Designing a minibinder for a DUF6894 protein

A phenylalanine, the site's only aromatic residue, lies on a strand beside a loop rich in acidic side chains. It belongs to our target, a DUF6894 domain-containing protein from Sphingomonadales. Structures and effects here are all computed, not measured, with each outcome resting on how a model rates the interface.

Target sequence: MARFYFHIFNDETTIDEEGQELPDLAAAREAAVEAARELVCESVKKGHLNLDHRIEITGEGNARLMTVTFREAFTLTG

Starting binder, 93 residues: MRVDSDVWRDDDGEIVVEITIYDADGSDVLYSRVLPASGLPGALPRLRAALRRARRRRGSGAVAAAMGSPVFRHRVRQAVRRAERRVAELLAQ

A model of the two together, with the target as the first chain:
């Protein structure tokens, strides 16, 4: 278990000061992908989607661990 | 869950803000709180504290659990920022 912080860089930026206890970085990545999908849905409802928006995962001491872009959170087909 | 804000002047001329949390479909109010416009800084910690005290009420448990989600906290901050812009508009009148 470790504490991970999820900073959201969307139309507005939200720095996560609270964090979340998760087993490992893989679990944190899964949480960020789910969060990104929710934010993508909101953007689509507003008629706007920026695939370069992202969630940055940091650990203790603001260690930068991973970035999940909106583009990588889902698959487009057509 | 959706988070909305509404801003108005009360009978005493004070600018007040209502933060309302709805279920995903928007059919039910799960939680609502009115605070003075001066309470907008730090609204998220105040909402969290109020929910801890009120968690026995219907809907408050689900909202309190959602406060652990960074997406939900982001939605609250967005609602607060919209309220701040609306407060600024009222003050400019």
């Amino acid at each position: 278990m470790a504490r991970f912080y999820f900073h959201i860089f969307n139309d507005e930026t939200t720095i996560d000061e609270e964090g979340q206890e998760l087993p490992d970085l893989a679990a944190a990545r899964e949480a960020a992908v789910e969060a990104a999908r929710e934010l993508v849905c909101e953007s689509v409802k507003k008629g706007h989607l920026n695939l370069d928006h992202r969630i940055e995962i940091t650990g203790e001491g603001n260690a930068r661990l991973m970035t999940v872009t909106f583009r990588e959170a889902f698959t487009l087909t057509g | 869950m959706r988070v909305d804000s509404d801003v108005w002047r009360d009978d005493d001329g004070e600018i007040v803000v209502e933060i309302t949390i709805y279920d995903a479909d928007g059919s039910d109010v799960l939680y609502s709180r009115v605070l003075p416009a001066s309470g907008l800084p730090g609204a998220l910690p105040r909402l969290r504290a109020a929910l801890r005290r009120a968690r026995r009420r219907r809907g408050s448990g689900a909202v309190a659990a959602a406060m652990g989600s960074p997406v939900f906290r982001h939605r609250v901050r967005q609602a607060v920022r919209r309220a701040e812009r609306r407060v600024a508009e009222l003050l400019a009148q």

That phenylalanine is the target's Phe6. The loop runs from Asn10 to Gly19, and a target helix contributes Ala35, Glu38, Leu39 and Glu42. The binder meets them mainly through its third helix. Each round is compared with the reference, the best design so far. Replacements are always in the binder, and the residues they contact are the target's.

Round 1. Q: Gln78, on helix 3, only grazes Glu12 and Glu42. What's the likely effect of Gln78Trp? A: Likely a loss in binding. The model cannot place this variant reliably; perhaps the indole is too bulky here.

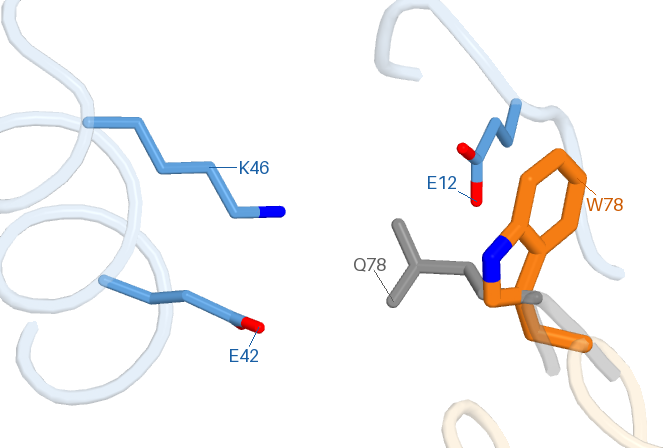
Gln78Trp near Glu12, Glu42 and Lys46, with the old side chain gray, the new one orange and target residues blue. Throughout, dashed lines are the polar contacts of just the one model drawn; the text goes by what most predictions agree on, which may be fewer bonds.

Round 2. Q: Arg85, on helix 3, forms a salt bridge with Glu12. Does predicted binding get worse or better with Arg85His? A: Most likely neither. The pose is uncertain, so histidine's contacts are unknown, and the reference keeps arginine.

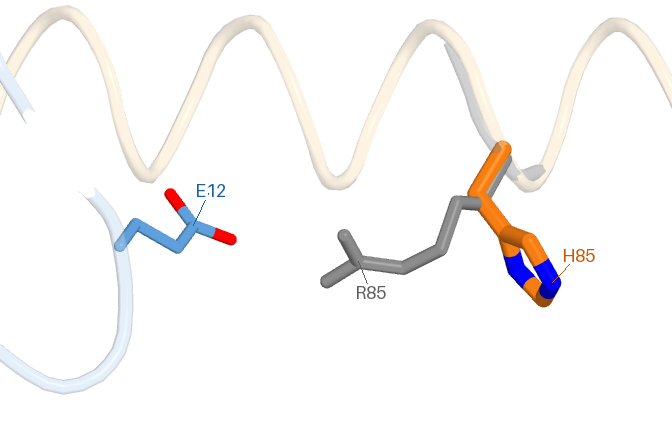
Arg85His, laid onto the earlier design's pose, with Glu12.

Round 3. Q: Leu44, on helix 1, has no lasting contact with the target. Does Leu44Phe make this binder stickier? A: Yes, stickier, by prediction, and it becomes the reference. Phe44 makes no steady contact either, so the interface offers no explanation yet, though later models rest it against Glu18.

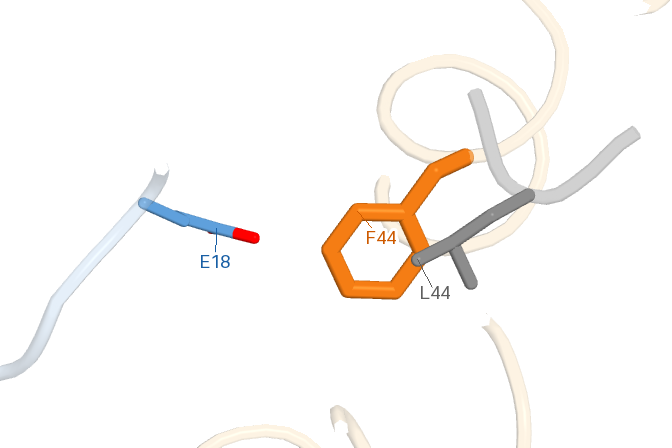
Leu44Phe with Glu18.

Round 4. Q: Ser69 sits in a loop, without firm contacts. On helix 3, Arg73 pairs with Asp16 and leans on Glu18, while Arg77 touches Thr14. Weaker or stronger: the binder with Ser69Asn, Arg73Ala and Arg77Ile? A: Weaker, the model predicts, with no dependable pose. Removing positive charges beside an acidic loop is a plausible cause, but the replacements cannot be separated.

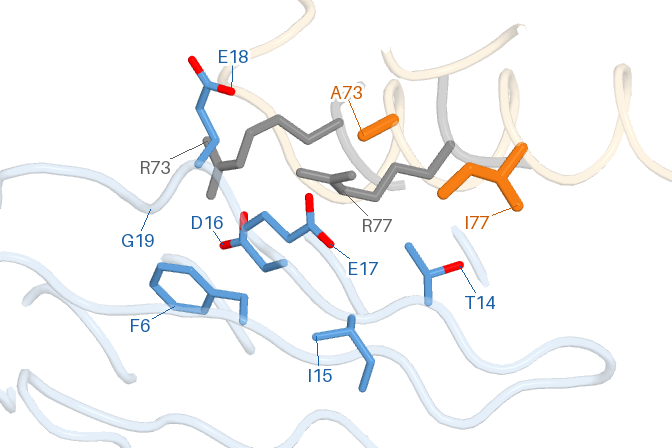
Arg73Ala and Arg77Ile with Phe6 and the loop from Thr14 to Gly19.

Round 5. Q: Gly59 is a loop residue with no regular partner. His74, on helix 3, nestles against Ile8 and Thr14 and hydrogen-bonds to the latter. What's the likely effect of Gly59Arg with His74Asn? A: Likely a loss, and the placement is uncertain. Asparagine can hydrogen-bond but lacks the ring's packing surface, which may matter; Arg59 could also be responsible.

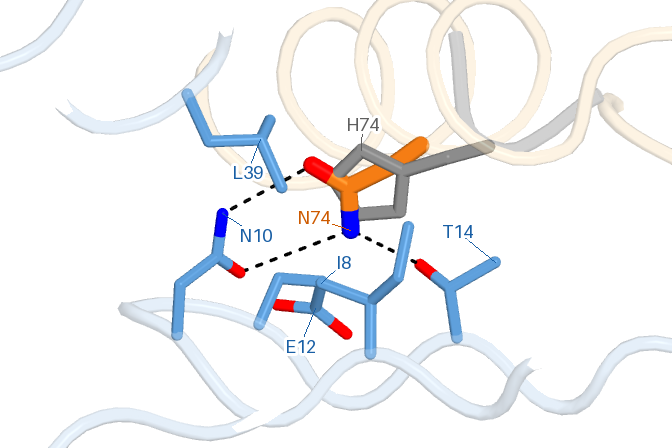
His74Asn among Ile8, Asn10, Glu12, Thr14 and Leu39.

Round 6. Q: Back to Arg73, with its bridge to Asp16 and contact with Glu18. Does binding get worse or better with Arg73Leu alone? A: Worse, most likely, and no reliable pose emerges. Leucine offers hydrocarbon but no charge, suggesting that arginine's positive tip matters.

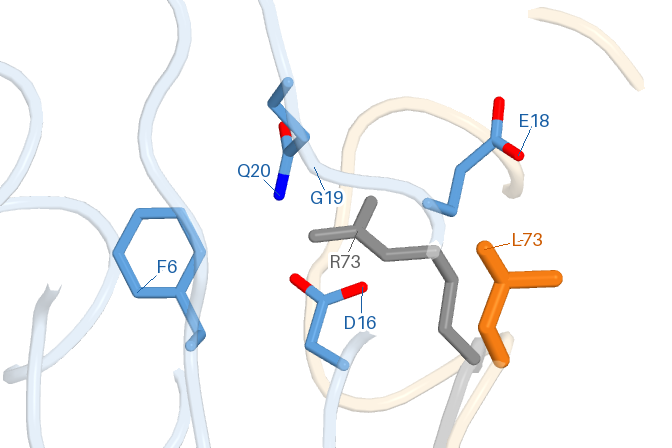
Arg73Leu with Phe6, Asp16, Glu18, Gly19 and Gln20.

Round 7. Q: Arg81, on helix 3, forms a salt bridge with Glu12 and a hydrogen bond to the Thr13 backbone. Does Arg81Gln make the binder stickier? A: Yes, far stickier in the prediction, giving a new reference. Glutamine keeps the backbone bond and gives up the bridge. Meanwhile Arg82 pairs with Glu12, Arg77 pairs with Glu17, and Arg73 reaches Gln20. A shorter, neutral side chain may let this arginine-rich helix settle better along the loop.

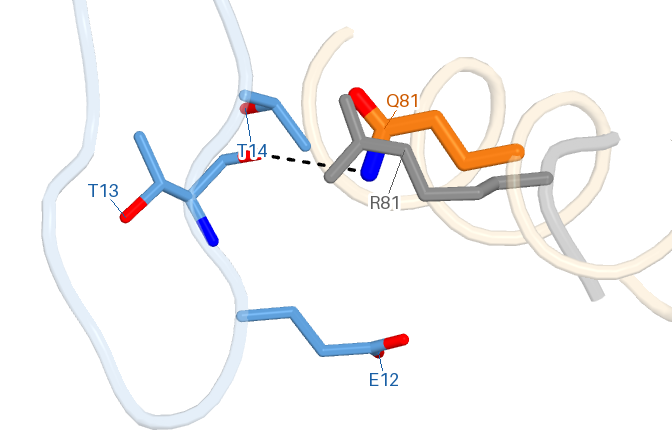
Arg81Gln with Glu12, Thr13 and Thr14.

Round 8. Q: Arg33, on strand 3, has no steady partner, and Gln78 now touches and hydrogen-bonds to Glu12. Weaker or stronger: the binder with Arg33Ile and Gln78Leu? A: Stronger, as modelled, and both are carried forward. Leu78 lies against Glu12 and Thr14, Ile33 makes no firm contact, and Arg82 loses its bridge. Leucine may suit the carbon atoms of those side chains without tryptophan's bulk, although its contribution is not isolated.

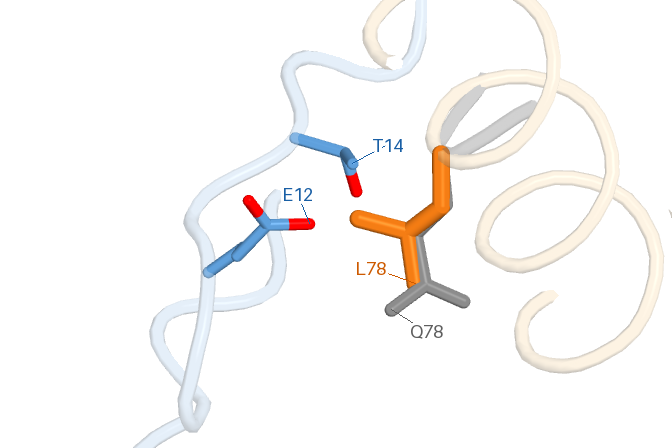
Gln78Leu with Glu12 and Thr14.

Round 9. Q: Gly68, on helix 2, hydrogen-bonds to Gln20 through its backbone. What's the likely effect of Gly68Tyr? A: Likely a loss in binding. Tyrosine merely brushes Gln20 and the bond disappears, even as Arg48 gains packing with Glu18 and Arg82 regains Glu12. Glycine's small size probably permits the close approach.

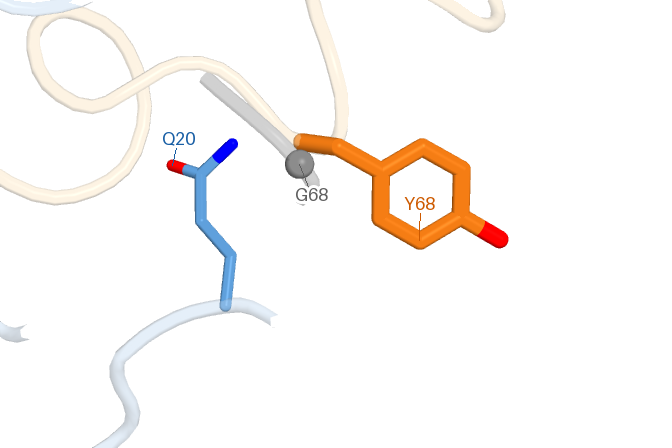
Gly68Tyr with Gln20.

Round 10. Q: Ala62, also on helix 2, has no consistent contact. Does binding get worse or better with Ala62Leu? A: Most likely neither. Leucine finds no partner either, presumably being too far away, and the reference stands.

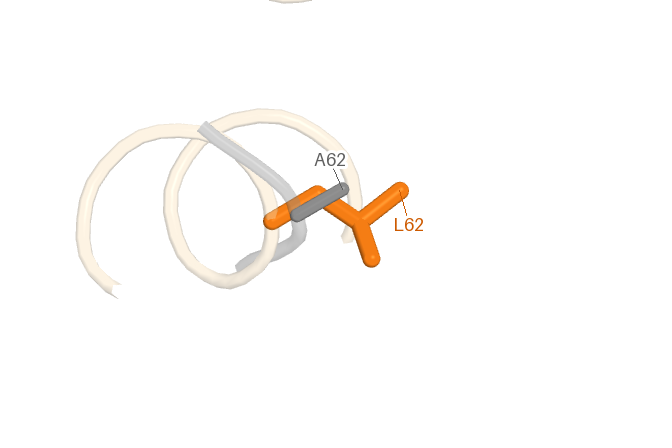
Ala62Leu, with no target residue close enough to draw.

Round 11. Q: Phe44 rests on Glu18. Arg73 bridges to Asp16, lies along Glu18 to Gln20 and hydrogen-bonds to Gln20. Arg75, on helix 3, pairs with Glu38 and Glu42. Do Phe44Tyr, Arg73Glu and Arg75His make the binder stickier? A: No, less sticky, by prediction. Tyr44 still touches Glu18, but Glu73 puts negative charge beside Asp16, and His75 only touches and hydrogen-bonds to Glu42. The bridges from Arg48 to Glu18 and Arg77 to Glu17 also vanish. Poorer charge matching is a reasonable explanation.

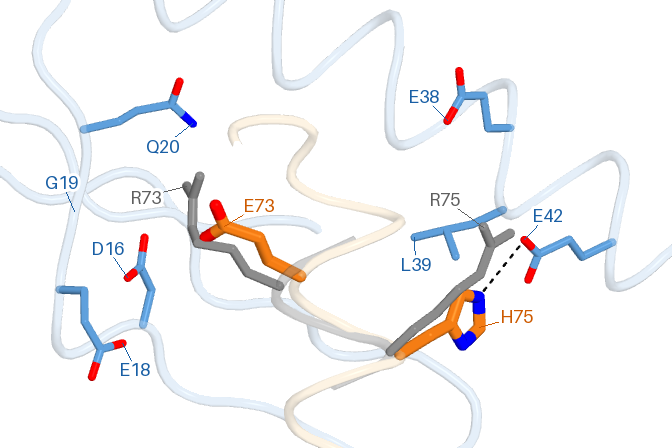
Arg73Glu and Arg75His with Asp16, Glu18, Gln20, Glu38 and Glu42.

Round 12. Q: Tyr31 and Val34, on strand 3, and the loop residue Arg56 all lack steady target contacts. Weaker or stronger: the binder with Tyr31Phe, Val34Thr and Arg56Gly? A: Stronger, the model predicts, and all three join the reference. None gains a partner, and Arg48 now lies near the like-charged Arg3, so contacts do not explain the gain.

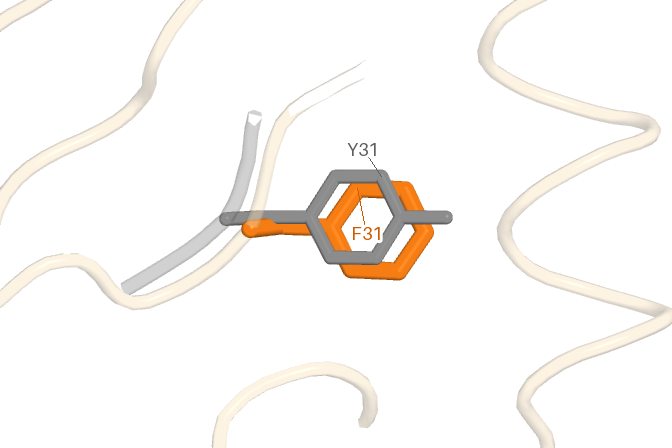
Tyr31Phe, with no target residue close enough to draw.

Round 13. Q: On helix 3, Pro70 sits against Phe6 and Gln20, Arg73 holds Asp16 and Glu18 to Gln20, and Leu78 touches Glu12 and Thr14. What's the likely effect of Pro70Ile, Arg73Glu and Leu78Phe? A: Likely a large loss. Ile70 keeps Phe6 but trades Gln20 for Ala31 and Ala35, Glu73 sits near Asp16, and Phe78 loses Thr14. The bridges from Arg75 to Glu38 and Arg77 to Glu17 break. Repulsion and altered packing may both contribute.

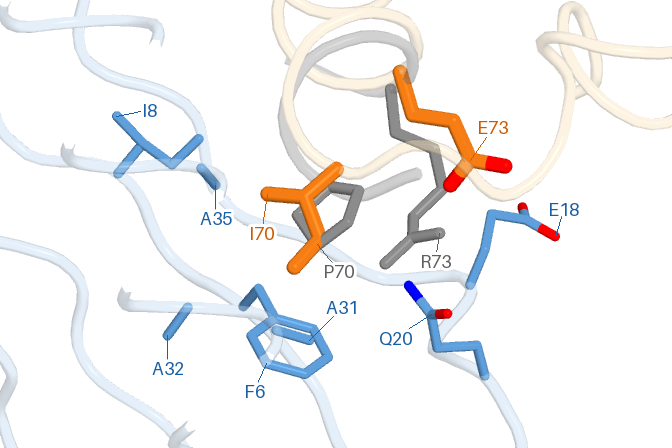
Pro70Ile and Arg73Glu with Phe6, Ile8, Glu18, Gln20, Ala31 and Ala35.

Round 14. Q: Arg48, on helix 1, pairs with Glu18 while lying near Arg3, and Leu78 touches Glu12 and Thr14. Does binding get worse or better with Arg48Phe and Leu78Lys? A: Much worse, most likely, with no trustworthy pose. Phenylalanine offers Glu18 no polar partner, and lysine may fit poorly in leucine's place; either could be the cause.

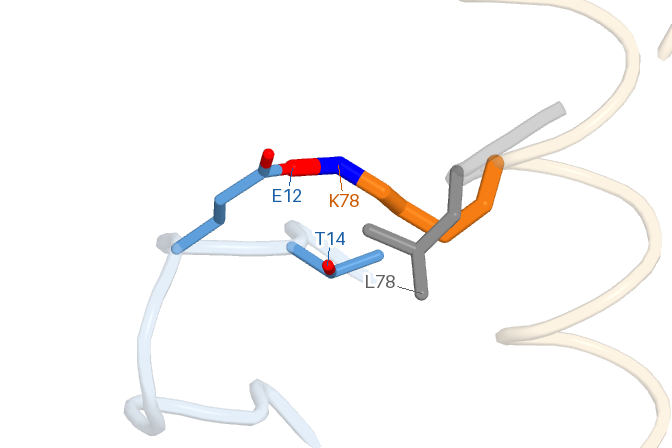
Leu78Lys with Glu12 and Thr14.

Round 15. Q: Pro45, on helix 1, just skims Glu18, Arg48 pairs with it, and Arg75 bridges to Glu38 and Glu42. Do Pro45Gln, Arg48Gln and Arg75Pro make the binder stickier? A: No, predicted to be far less sticky, and the model cannot settle on a pose. Both arginine charges go, and proline may distort the main binding helix, though no replacement is tested alone.

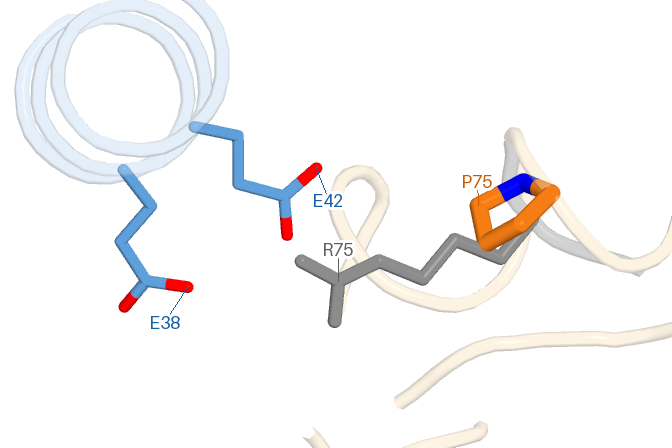
Arg75Pro with Glu38 and Glu42.

Round 16. Q: Arg48 lies between Glu18 and Arg3, while Arg77 touches Thr14 and pairs with Glu17. Weaker or stronger: the binder with Arg48His and Arg77Asn? A: Neither, by prediction, so the reference stays. His48 touches and hydrogen-bonds to Glu18. Asn77 keeps Thr14 and bonds to the Ile15 backbone, and Gln81 regains its bond to the Thr13 backbone. These bonds, with relief of the repulsion from Arg3, may offset the lost salt bridges.

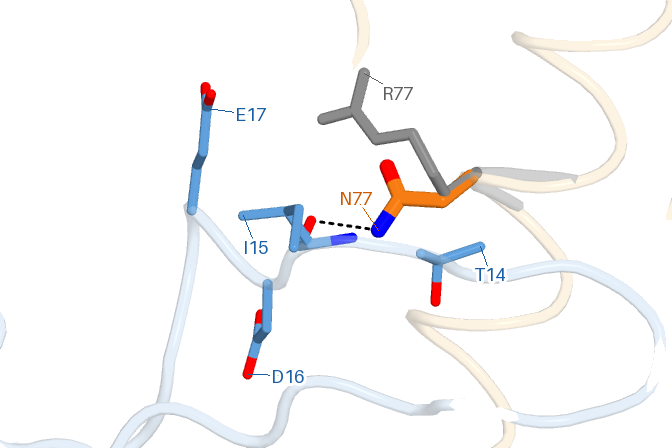
Arg77Asn with Thr14, Ile15, Asp16 and Glu17.

The best design comes from round 12 and carries Tyr31Phe, Arg33Ile, Val34Thr, Leu44Phe, Arg56Gly, Gln78Leu and Arg81Gln. Its interface is confidently modelled, and its predicted binding is far better than the starting binder's.

Final sequence: MRVDSDVWRDDDGEIVVEITIYDADGSDVLFSITLPASGLPGAFPRLRAALRRARGRRGSGAVAAAMGSPVFRHRVRLAVQRAERRVAELLAQ

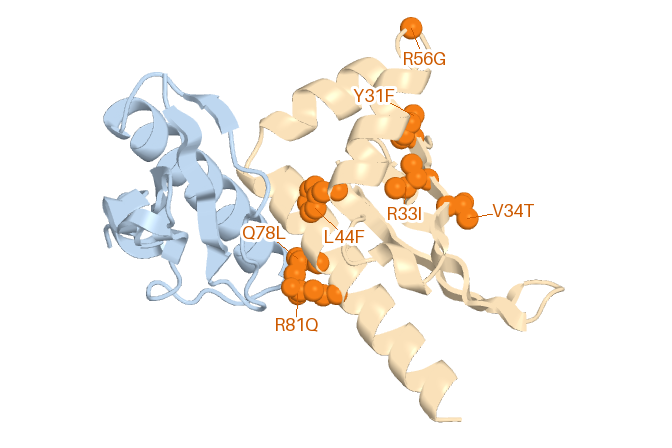
The final complex, target pale blue and binder pale orange, with side chains that differ from the start as orange spheres.

What does this target want? The predictions favor a helix that combines well-placed positive charge with compact packing. The binder's Arg73 faces Asp16, and its Arg75 faces Glu38 and Glu42; only the former is supported by a single replacement. Binder residues Pro70, Val71, His74 and Leu78 supply packing, respectively against the target's Phe6, its helix, Ile8 and Thr14, and Glu12 and Thr14. The models also favor glycine at binder position 68 and phenylalanine at 44.

Not every salt bridge appears necessary. Neutral glutamine is strongly favored over arginine at binder position 81, and polar alternatives seem tolerated at 48 and 77 together and, less certainly, at 85. The predictions argue against hydrophobic or acidic side chains at 73, bulky rings at 68 and 78 and, from a combined replacement only, proline at 75.